Engineer: The target is a plasmid stabilization protein from the Terrabacteria group: MKPPRDELLRAALRRFAANPRDPLLRPHKLKGELGDYWAFSVDDDLRVLFRWDGDVCFLVGIGTHDEVY

The starting antibody Fv, numbered sequentially along each chain, is: VH: EVQLVQSGAEVKKPGASVKVSCKASGYTFTGYLMHWVRQAPGQGLEWIGGINPEWRFRFYRRKFQGRVTMTADTSTSTVYMELSSLRSEDTAVYYCAREKDGGFAFAYWGQGTLVTVSS VL: DVQVTQSPSSLSASVGDRVTITCRSSESSFWGFYFFEESWYLHKPGKAPQLLIYEEDKLESGVPDRFSGSGSGTDFTLTISSLQPEDFATYYCQQDGVFLHTFGQGTKVEIK

Structure prediction before any mutation:
């Protein structure tokens, strides 16, 4: 049995794969030490971090709001 | 009705590049990610990476980053995989694969393209 | 990168046997436990792989119900309840993610 967070993460990842600019994900560029990265929201707390190298997407990791901001 | 038809076999020398095509039909081409998987002789399946044809962003297994380039041509519903700096261990059958509706498993596969790298 | 290990690497069995194949993914710093979909494939020489099980335990259309999947997290199992002659093949599990897919090394099922 999968935890509820796995379901939210799966849904967010599917949405991102279909449209990385989907406004429900609230994609945005990070600032400061993480300024080379972007984030999108899984839920109120979890974020998926990613970066671009040209048109190549790298999923970097996942972090809580406090870990990312 | 979903069909993925790949280009024919290739023979290349070490150091060269190869570009394999995968023409899709029977579905909305831009609605699905397209992936590439290979199998070297005597080895298991190995995922290489993929491309979103609508937004044309790519994602590659780290091992192939820097040597692989995937492109898509929406006018012909075709994706391409180019692998550069070929080595003998790149000899393999290369498959394109499309995801299942609403999931990440690979439900549809091309027939495979043998790429042989020999001196 | 995530590593996926199948067990066993090969097995010999007779028609009618129950066969069980397991997959375990390694933990990576991020993506090892974030792959929520496991899938299983059958592969015969000269043919493209065939999807059997998706989303851990869902049977793909057209696949006989002697095949079943189970598991969660990092540990997954494919079961063939009564092996048939056409089931002698190599089986692969895959951890499915959006931008990272990892196959196990394969399990060759051979006739005893």
């Amino acid at each position: 049995m999968k935890p509820p967070r796995d379901e939210l993460l799966r849904a967010a990842l599917r949405r991102f794969a279909a449209n990385p600019r989907d406004p429900l994900l609230r994609p945005h560029k990070l600032k400061g030490e993480l300024g080379d990265y972007w984030a999108f929201s899984v839920d109120d707390d979890l974020r998926v971090l990613f970066r671009w190298d040209g048109d190549v997407c790298f999923l970097v990791g996942i972090g809580t709001h406090d870990e990312v901001y | 009705e979903v069909q993925l038809v790949q280009s024919g076999a290739e023979v290349k020398k070490p150091g060269a590049s190869v570009k394999v095509s995968c023409k899709a039909s029977g579905y909305t081409f831009t609605g699905y990610l397209m992936h590439w998987v290979r199998q070297a002789p005597g080895q298991g399946l190995e995922w290489i990476g993929g491309i979103n044809p609508e937004w044309r962003f790519r994602f590659y297994r780290r091992k192939f980053q820097g040597r692989v380039t995937m492109t898509a041509d929406t006018s012909t519903s075709t994706v391409y995989m180019e692998l550069s700096s070929l080595r003998s261990e790149d000899t393999a059958v290369y498959y394109c694969a499309r995801e299942k509706d609403g999931g990440f498993a690979f439900a549809y596969w091309g027939q495979g393209t043998l790429v042989t790298v020999s001196s | 990168d995530v590593q996926v290990t199948q067990s066993p690497s090969s097995l010999s069995a007779s028609v009618g046997d129950r066969v069980t194949i397991t997959c375990r993914s390694s933990e990576s710093s991020f993506w090892g436990f974030y792959f929520f979909e496991e899938s299983w494939y059958l592969h015969k020489p000269g043919k493209a792989p065939q999807l059997l099980i998706y989303e851990e335990d869902k049977l793909e259309s057209g696949v006989p119900d002697r095949f079943s999947g189970s598991g969660s997290g990092t540990d997954f199992t494919l079961t063939i309840s009564s092996l048939q002659p056409e089931d002698f093949a190599t089986y692969y599990c895959q951890q499915d993610g959006v931008f990272l897919h990892t196959f196990g090394q394969g399990t060759k099922v051979e006739i005893k």

Analyst: Every structure and binding outcome here is predicted rather than measured.

Engineer: Tell me what heavy Leu33 to Tyr, heavy Phe59 to Tyr and light Glu37 to Arg do to affinity.

Analyst: They sharply lower predicted affinity, so the starting design remains our template. Light Glu37 forms salt bridges with target Arg10 and Arg14, and arginine would plausibly turn that attraction into repulsion. The original heavy residues only graze target Ala17 and Cys57. The variant cannot be placed reliably, so the cause is uncertain.

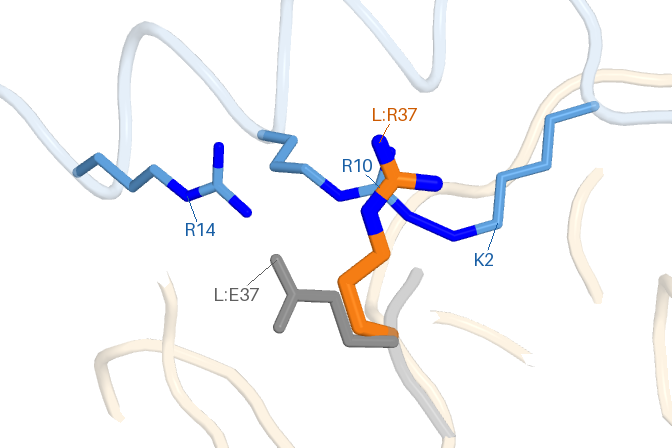
Light Glu37 to Arg is overlaid on the template's pose near target Arg10 and Arg14, with the old side chain gray, the new orange and target residues blue. Only one of the repeated predictions is pictured each time, with dashes for its possible hydrogen bonds; only those that persist from model to model count as bonds in the text.

Engineer: Could heavy Trp55 to Tyr, light Trp31 to Ser and light Phe36 to Tyr boost binding?

Analyst: No, predicted binding stays about level, and the template stands. Heavy Tyr55 still lies against target Asn19 and Pro20, with a hydrogen bond to Asn19 replacing one to the Ala18 backbone. Light position 31 loses target Gly61, and light position 36 loses Asp6, Leu9 and Arg10, suggesting those contacts are dispensable here or compensated.

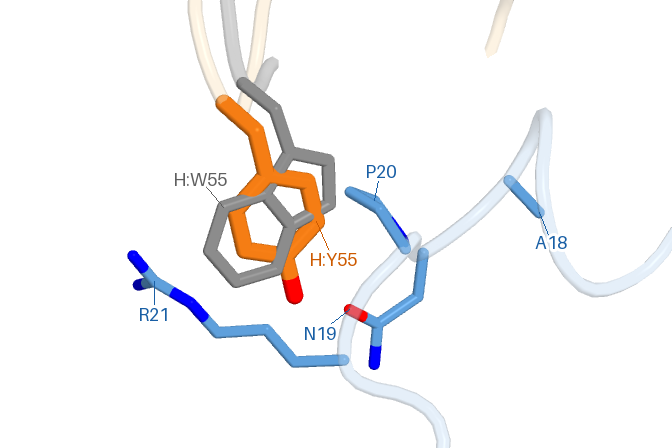
Heavy Trp55 to Tyr is shown beside target Ala18, Asn19 and Pro20.

Engineer: What's the binding verdict on heavy Arg58 to Phe, light Tyr34 to Phe and light Glu55 to Arg?

Analyst: Unfavorable: much weaker predicted binding, with no dependable pose. In the template, heavy Arg58 pairs with target Asp55 and light Glu55 with target Arg14, while light Tyr34 has no stable contact. Losing those salt bridges may explain the drop.

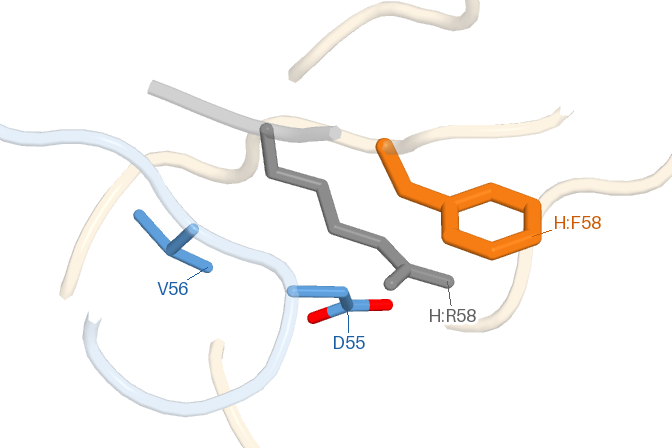
Heavy Arg58 to Phe is shown beside target Asp55 and Val56.

Engineer: Tell me how heavy Trp55 to Val, heavy Phe57 to Asn and light Tyr34 to Trp affect affinity.

Analyst: They lower it greatly in the prediction, and the binding geometry becomes uncertain. The template's heavy Trp55 and Phe57 both meet target Pro20, with Phe57 also covering Ala17 and Trp52. Removing both rings probably leaves this largely nonpolar patch poorly covered, though the light mutation may contribute.

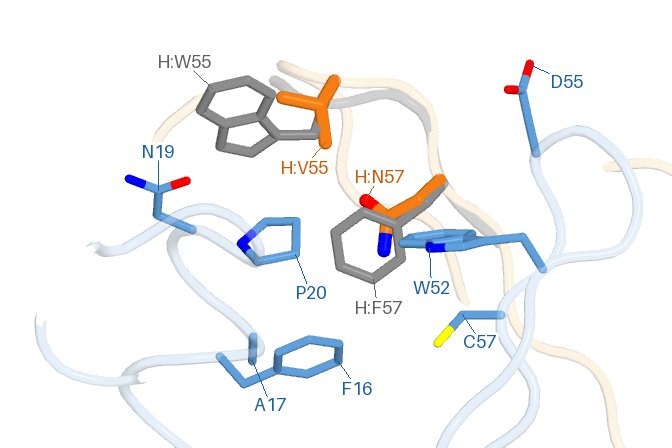
Heavy Phe57 to Asn and Trp55 to Val are overlaid on the template's pose near target Ala17, Pro20 and Trp52.

Engineer: Could heavy Arg58 to Lys, light Phe30 to Tyr and light Phe36 to Tyr strengthen binding?

Analyst: Yes, predicted binding rises greatly, and this variant becomes the template. Heavy Lys58 keeps the salt bridge to target Asp55 and the backbone hydrogen bonds to Asp55 and Cys57, but loses Val56. Light Tyr30 leaves target Gly61 and brushes Leu46 and Ile62, while light Tyr36 gives up the phenylalanine's contacts. These changes don't explain the gain.

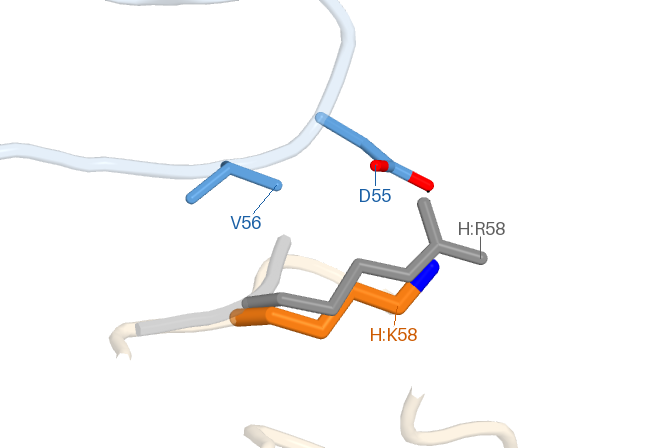
Heavy Arg58 to Lys is shown beside target Asp55 and Val56.

Engineer: What's the verdict on heavy Asn52 to Tyr, heavy Arg56 to Tyr and light Glu55 to Gln?

Analyst: Unfavorable: far weaker modelled binding, without a trustworthy pose. Heavy Asn52 hydrogen-bonds to the backbone of target Ala17, where tyrosine may be too bulky. Heavy Arg56 only skims target Asp55. Light Glu55 pairs with target Arg10 in this template, a salt bridge that neutral glutamine cannot make.

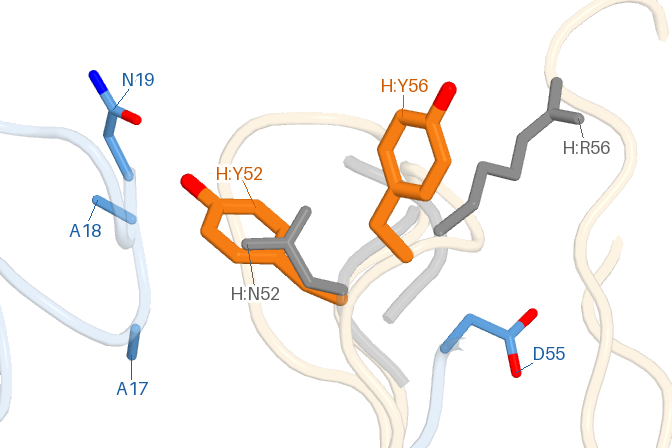
Heavy Asn52 to Tyr and Arg56 to Tyr are overlaid on the template's pose near target Ala17 and Asp55.

Engineer: Tell me what light Ser29 to Ile and light Val98 to Tyr do to affinity.

Analyst: They raise predicted affinity, and both join the template. In CDR-L3, valine reaches only target Leu13, whereas tyrosine spans Leu9, Leu13 and Leu59. Light position 29 has no lasting contact either way, so fuller coverage of this hydrophobic patch is the likelier cause, though it isn't isolated. Among other shifts, light Phe33 gains target Ile62 and heavy Phe59 gains Cys57, while light Glu37 loosens from Arg10.

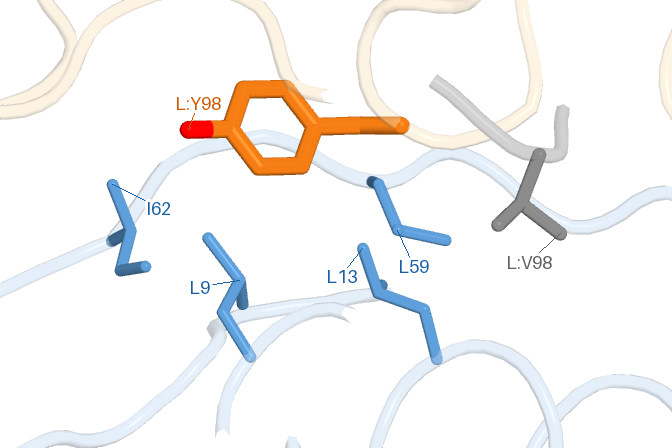
Light Val98 to Tyr is shown near target Leu9, Leu13 and Leu59, with the earlier binder overlaid on the variant's pose.

Engineer: Could heavy Trp55 to Tyr with light Tyr98 to Val boost affinity?

Analyst: No, the pair is expected to reduce it. Light Val98 retains target Leu13 but loses Leu9 and Leu59, and heavy Tyr55 lacks tryptophan's hydrogen bond to the Ala18 backbone. Since heavy Tyr55 also appears in the earlier level variant, the lost leucine coverage is the stronger suspect.

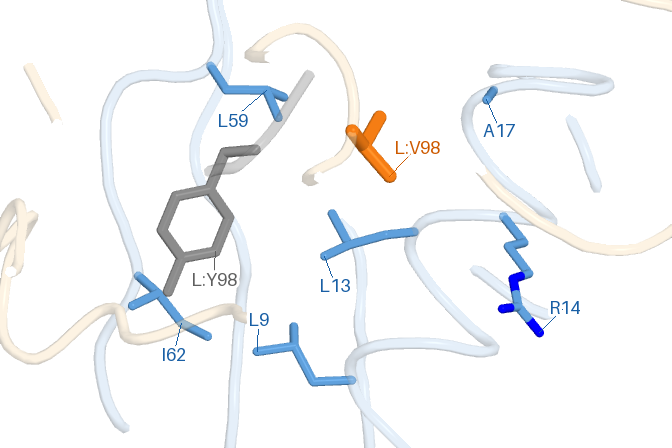
Light Tyr98 to Val is shown beside target Leu9, Leu13 and Leu59.

Engineer: What's the binding verdict on heavy Phe57 to Tyr and heavy Gly102 to Arg?

Analyst: Unfavorable: weaker computed binding. Heavy Tyr57 keeps the ring's contacts and adds hydrogen bonds to the backbone of target Phe16 and Ala17. Where glycine only grazes target Arg14, heavy Arg102 forms a salt bridge with Glu7 but sits near Arg10. Repulsion, or the cost of burying polar groups, may outweigh the new bonds.

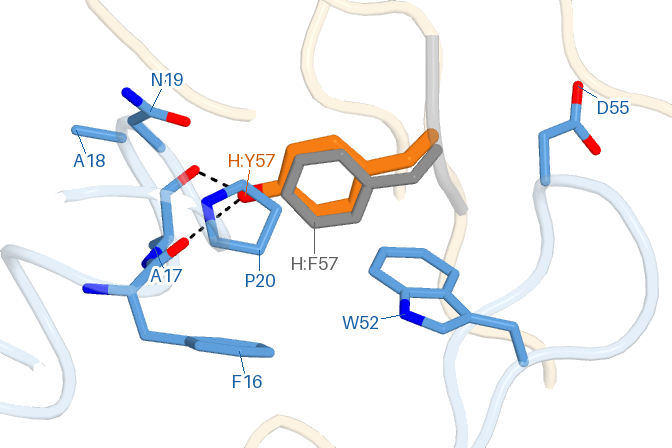
Heavy Phe57 to Tyr is shown beside target Phe16, Ala17, Pro20 and Trp52.

Engineer: Tell me how heavy Arg56 to Gly, heavy Phe104 to Trp and light Phe35 to Ile affect affinity.

Analyst: They lower predicted affinity steeply. In CDR-H3, Trp104 keeps target Arg14 but loses Leu13, as does light Phe99. Light position 35 gains contact with target Leu9 and a backbone hydrogen bond to Arg10, while heavy position 56 stays marginal. The larger ring may disturb the fit around Leu13.

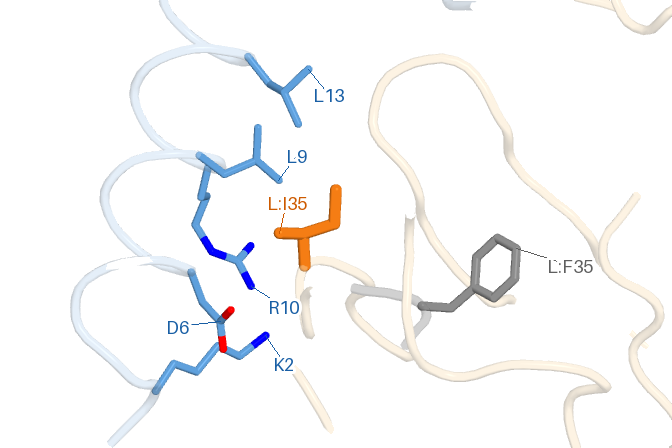
Light Phe35 to Ile is shown near target Leu9 and Arg10, with the template overlaid on the variant's pose.

Engineer: Could light Glu55 to Asp and light Tyr98 to Lys improve binding?

Analyst: No, modelled binding weakens. Light Lys98 holds target Leu59 but loses Leu9 and Leu13, and its charge probably suits those leucines poorly. The shorter light Asp55 gives up only a faint contact with target Arg10.

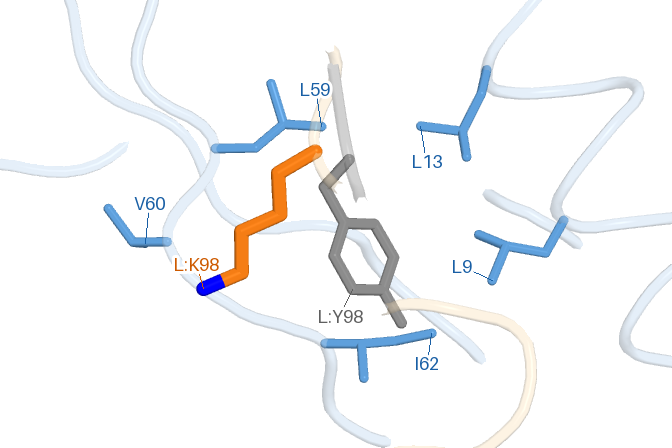
Light Tyr98 to Lys is shown beside target Leu9, Leu13 and Leu59.

Engineer: What's the verdict on heavy Gly103 to Leu, light Glu37 to Ser and light Glu56 to Gln?

Analyst: Unfavorable: weaker predicted binding. Heavy position 103 still skims target Arg14, light 37 still skims Arg10, and light 56 has no stable contact. Heavy Phe59 loses target Cys57, but the contacts explain little. Less negative charge near the target's arginines, or lost glycine flexibility, could matter.

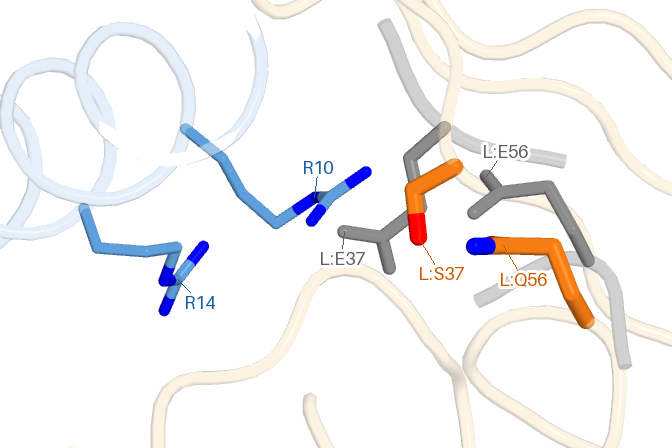
Light Glu37 to Ser and Glu56 to Gln are shown with target Arg10 and Arg14.

Engineer: Tell me what heavy Phe57 to Val, light Tyr36 to Lys and light Glu55 to Arg do to affinity.

Analyst: They lower computed affinity, despite new heavy-chain contacts elsewhere. Heavy Val57 keeps target Pro20 and Trp52 but loses Ala17. Light Arg55 presses against target Arg10, which glutamate only brushes, and light position 36 remains unengaged. Both charge repulsion and the missing heavy-chain ring are plausible causes.

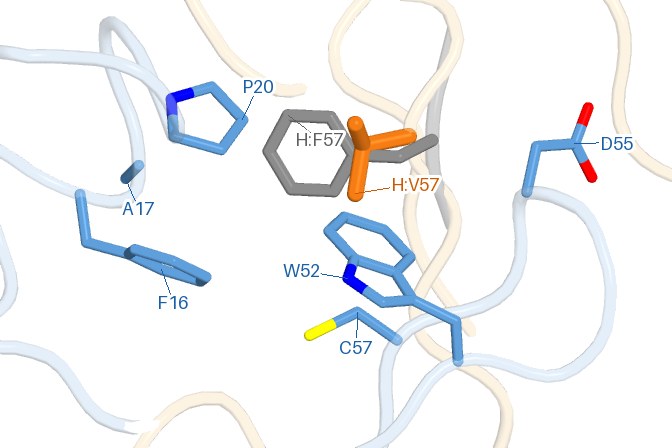
Heavy Phe57 to Val is shown beside target Ala17, Pro20 and Trp52.

Engineer: Could light Trp31 to Asn and light Tyr36 to Phe boost binding?

Analyst: No, they are predicted to reduce it. In this template, light Trp31 rests on target Leu49, Ile62 and Gly63, whereas asparagine only grazes Val60 through Ile62. Light Phe36 gains target Arg10 and Leu13, including a backbone hydrogen bond to Arg10, but apparently cannot compensate.

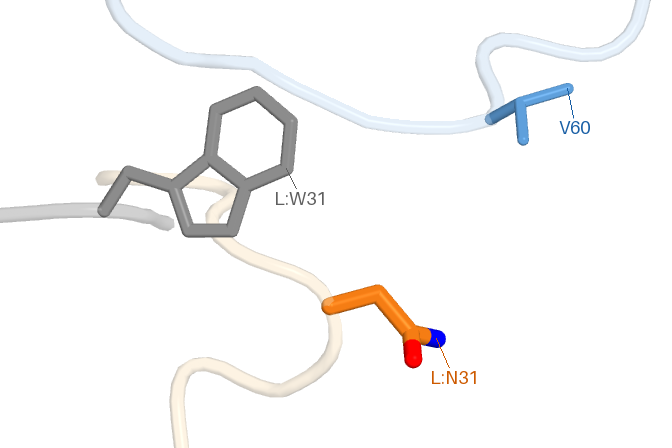
Light Trp31 to Asn is shown near target Val60, with the template overlaid on the variant's pose.

Engineer: What's the binding verdict on heavy Gly103 to Ser, light Trp31 to Gly and light Tyr98 to Val?

Analyst: Unfavorable: weaker expected binding. Light Gly31 loses the tryptophan's contacts, light Val98 reaches only target Leu13, and heavy position 103 remains marginal at Arg14. Reduced hydrophobic coverage again seems the likely reason.

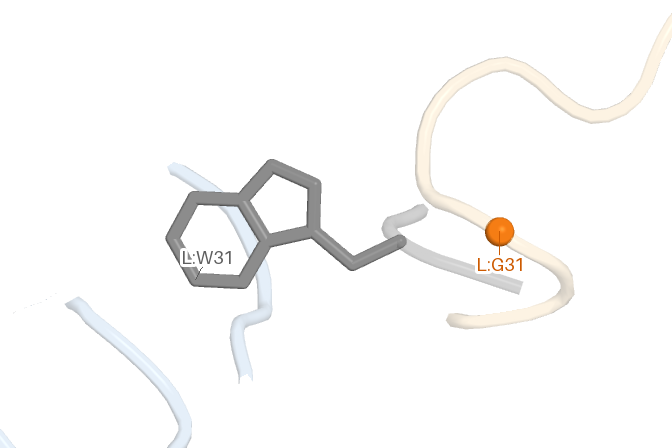
Light Trp31 to Gly is shown with no target residue close enough to draw.

Engineer: Which design comes out best overall?

Analyst: The template carrying heavy Arg58 to Lys and light Ser29 to Ile, Phe30 to Tyr, Phe36 to Tyr and Val98 to Tyr. It is predicted to bind far better than the start, with moderate confidence in its interface: VH: EVQLVQSGAEVKKPGASVKVSCKASGYTFTGYLMHWVRQAPGQGLEWIGGINPEWRFKFYRRKFQGRVTMTADTSTSTVYMELSSLRSEDTAVYYCAREKDGGFAFAYWGQGTLVTVSS VL: DVQVTQSPSSLSASVGDRVTITCRSSESIYWGFYFYEESWYLHKPGKAPQLLIYEEDKLESGVPDRFSGSGSGTDFTLTISSLQPEDFATYYCQQDGYFLHTFGQGTKVEIK

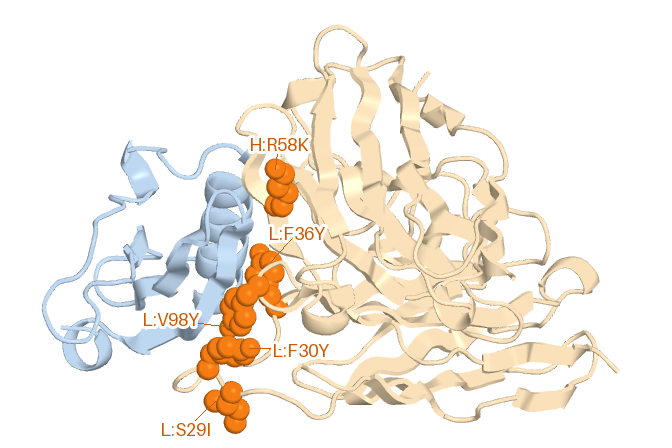
The whole final complex shows the target in pale blue, the binder in pale orange and the side chains that differ from the start as orange spheres.

Engineer: What does this target want from a binder?

Analyst: The predictions favor aromatic coverage of its nonpolar surfaces. Light Tyr98 spans target Leu9, Leu13 and Leu59, with light Phe99 and heavy Phe104 also on Leu13. Heavy Trp55 and Phe57 meet target Pro20. Light Trp31 and Phe33 cover target Ile62, although Trp31 appears replaceable in the starting design.

They also favor keeping heavy Asn52 for its hydrogen bond to target Ala17, and a positive side chain at heavy 58, whose backbone pairs with target Asp55 and Cys57. They disfavor positive charge near target Arg10 and Arg14, removing the nearby light-chain glutamates, and valine or lysine at light 98. Extra hydrogen bonds do not guarantee a predicted gain, and because the mutations come in groups, each single-position preference remains an inference.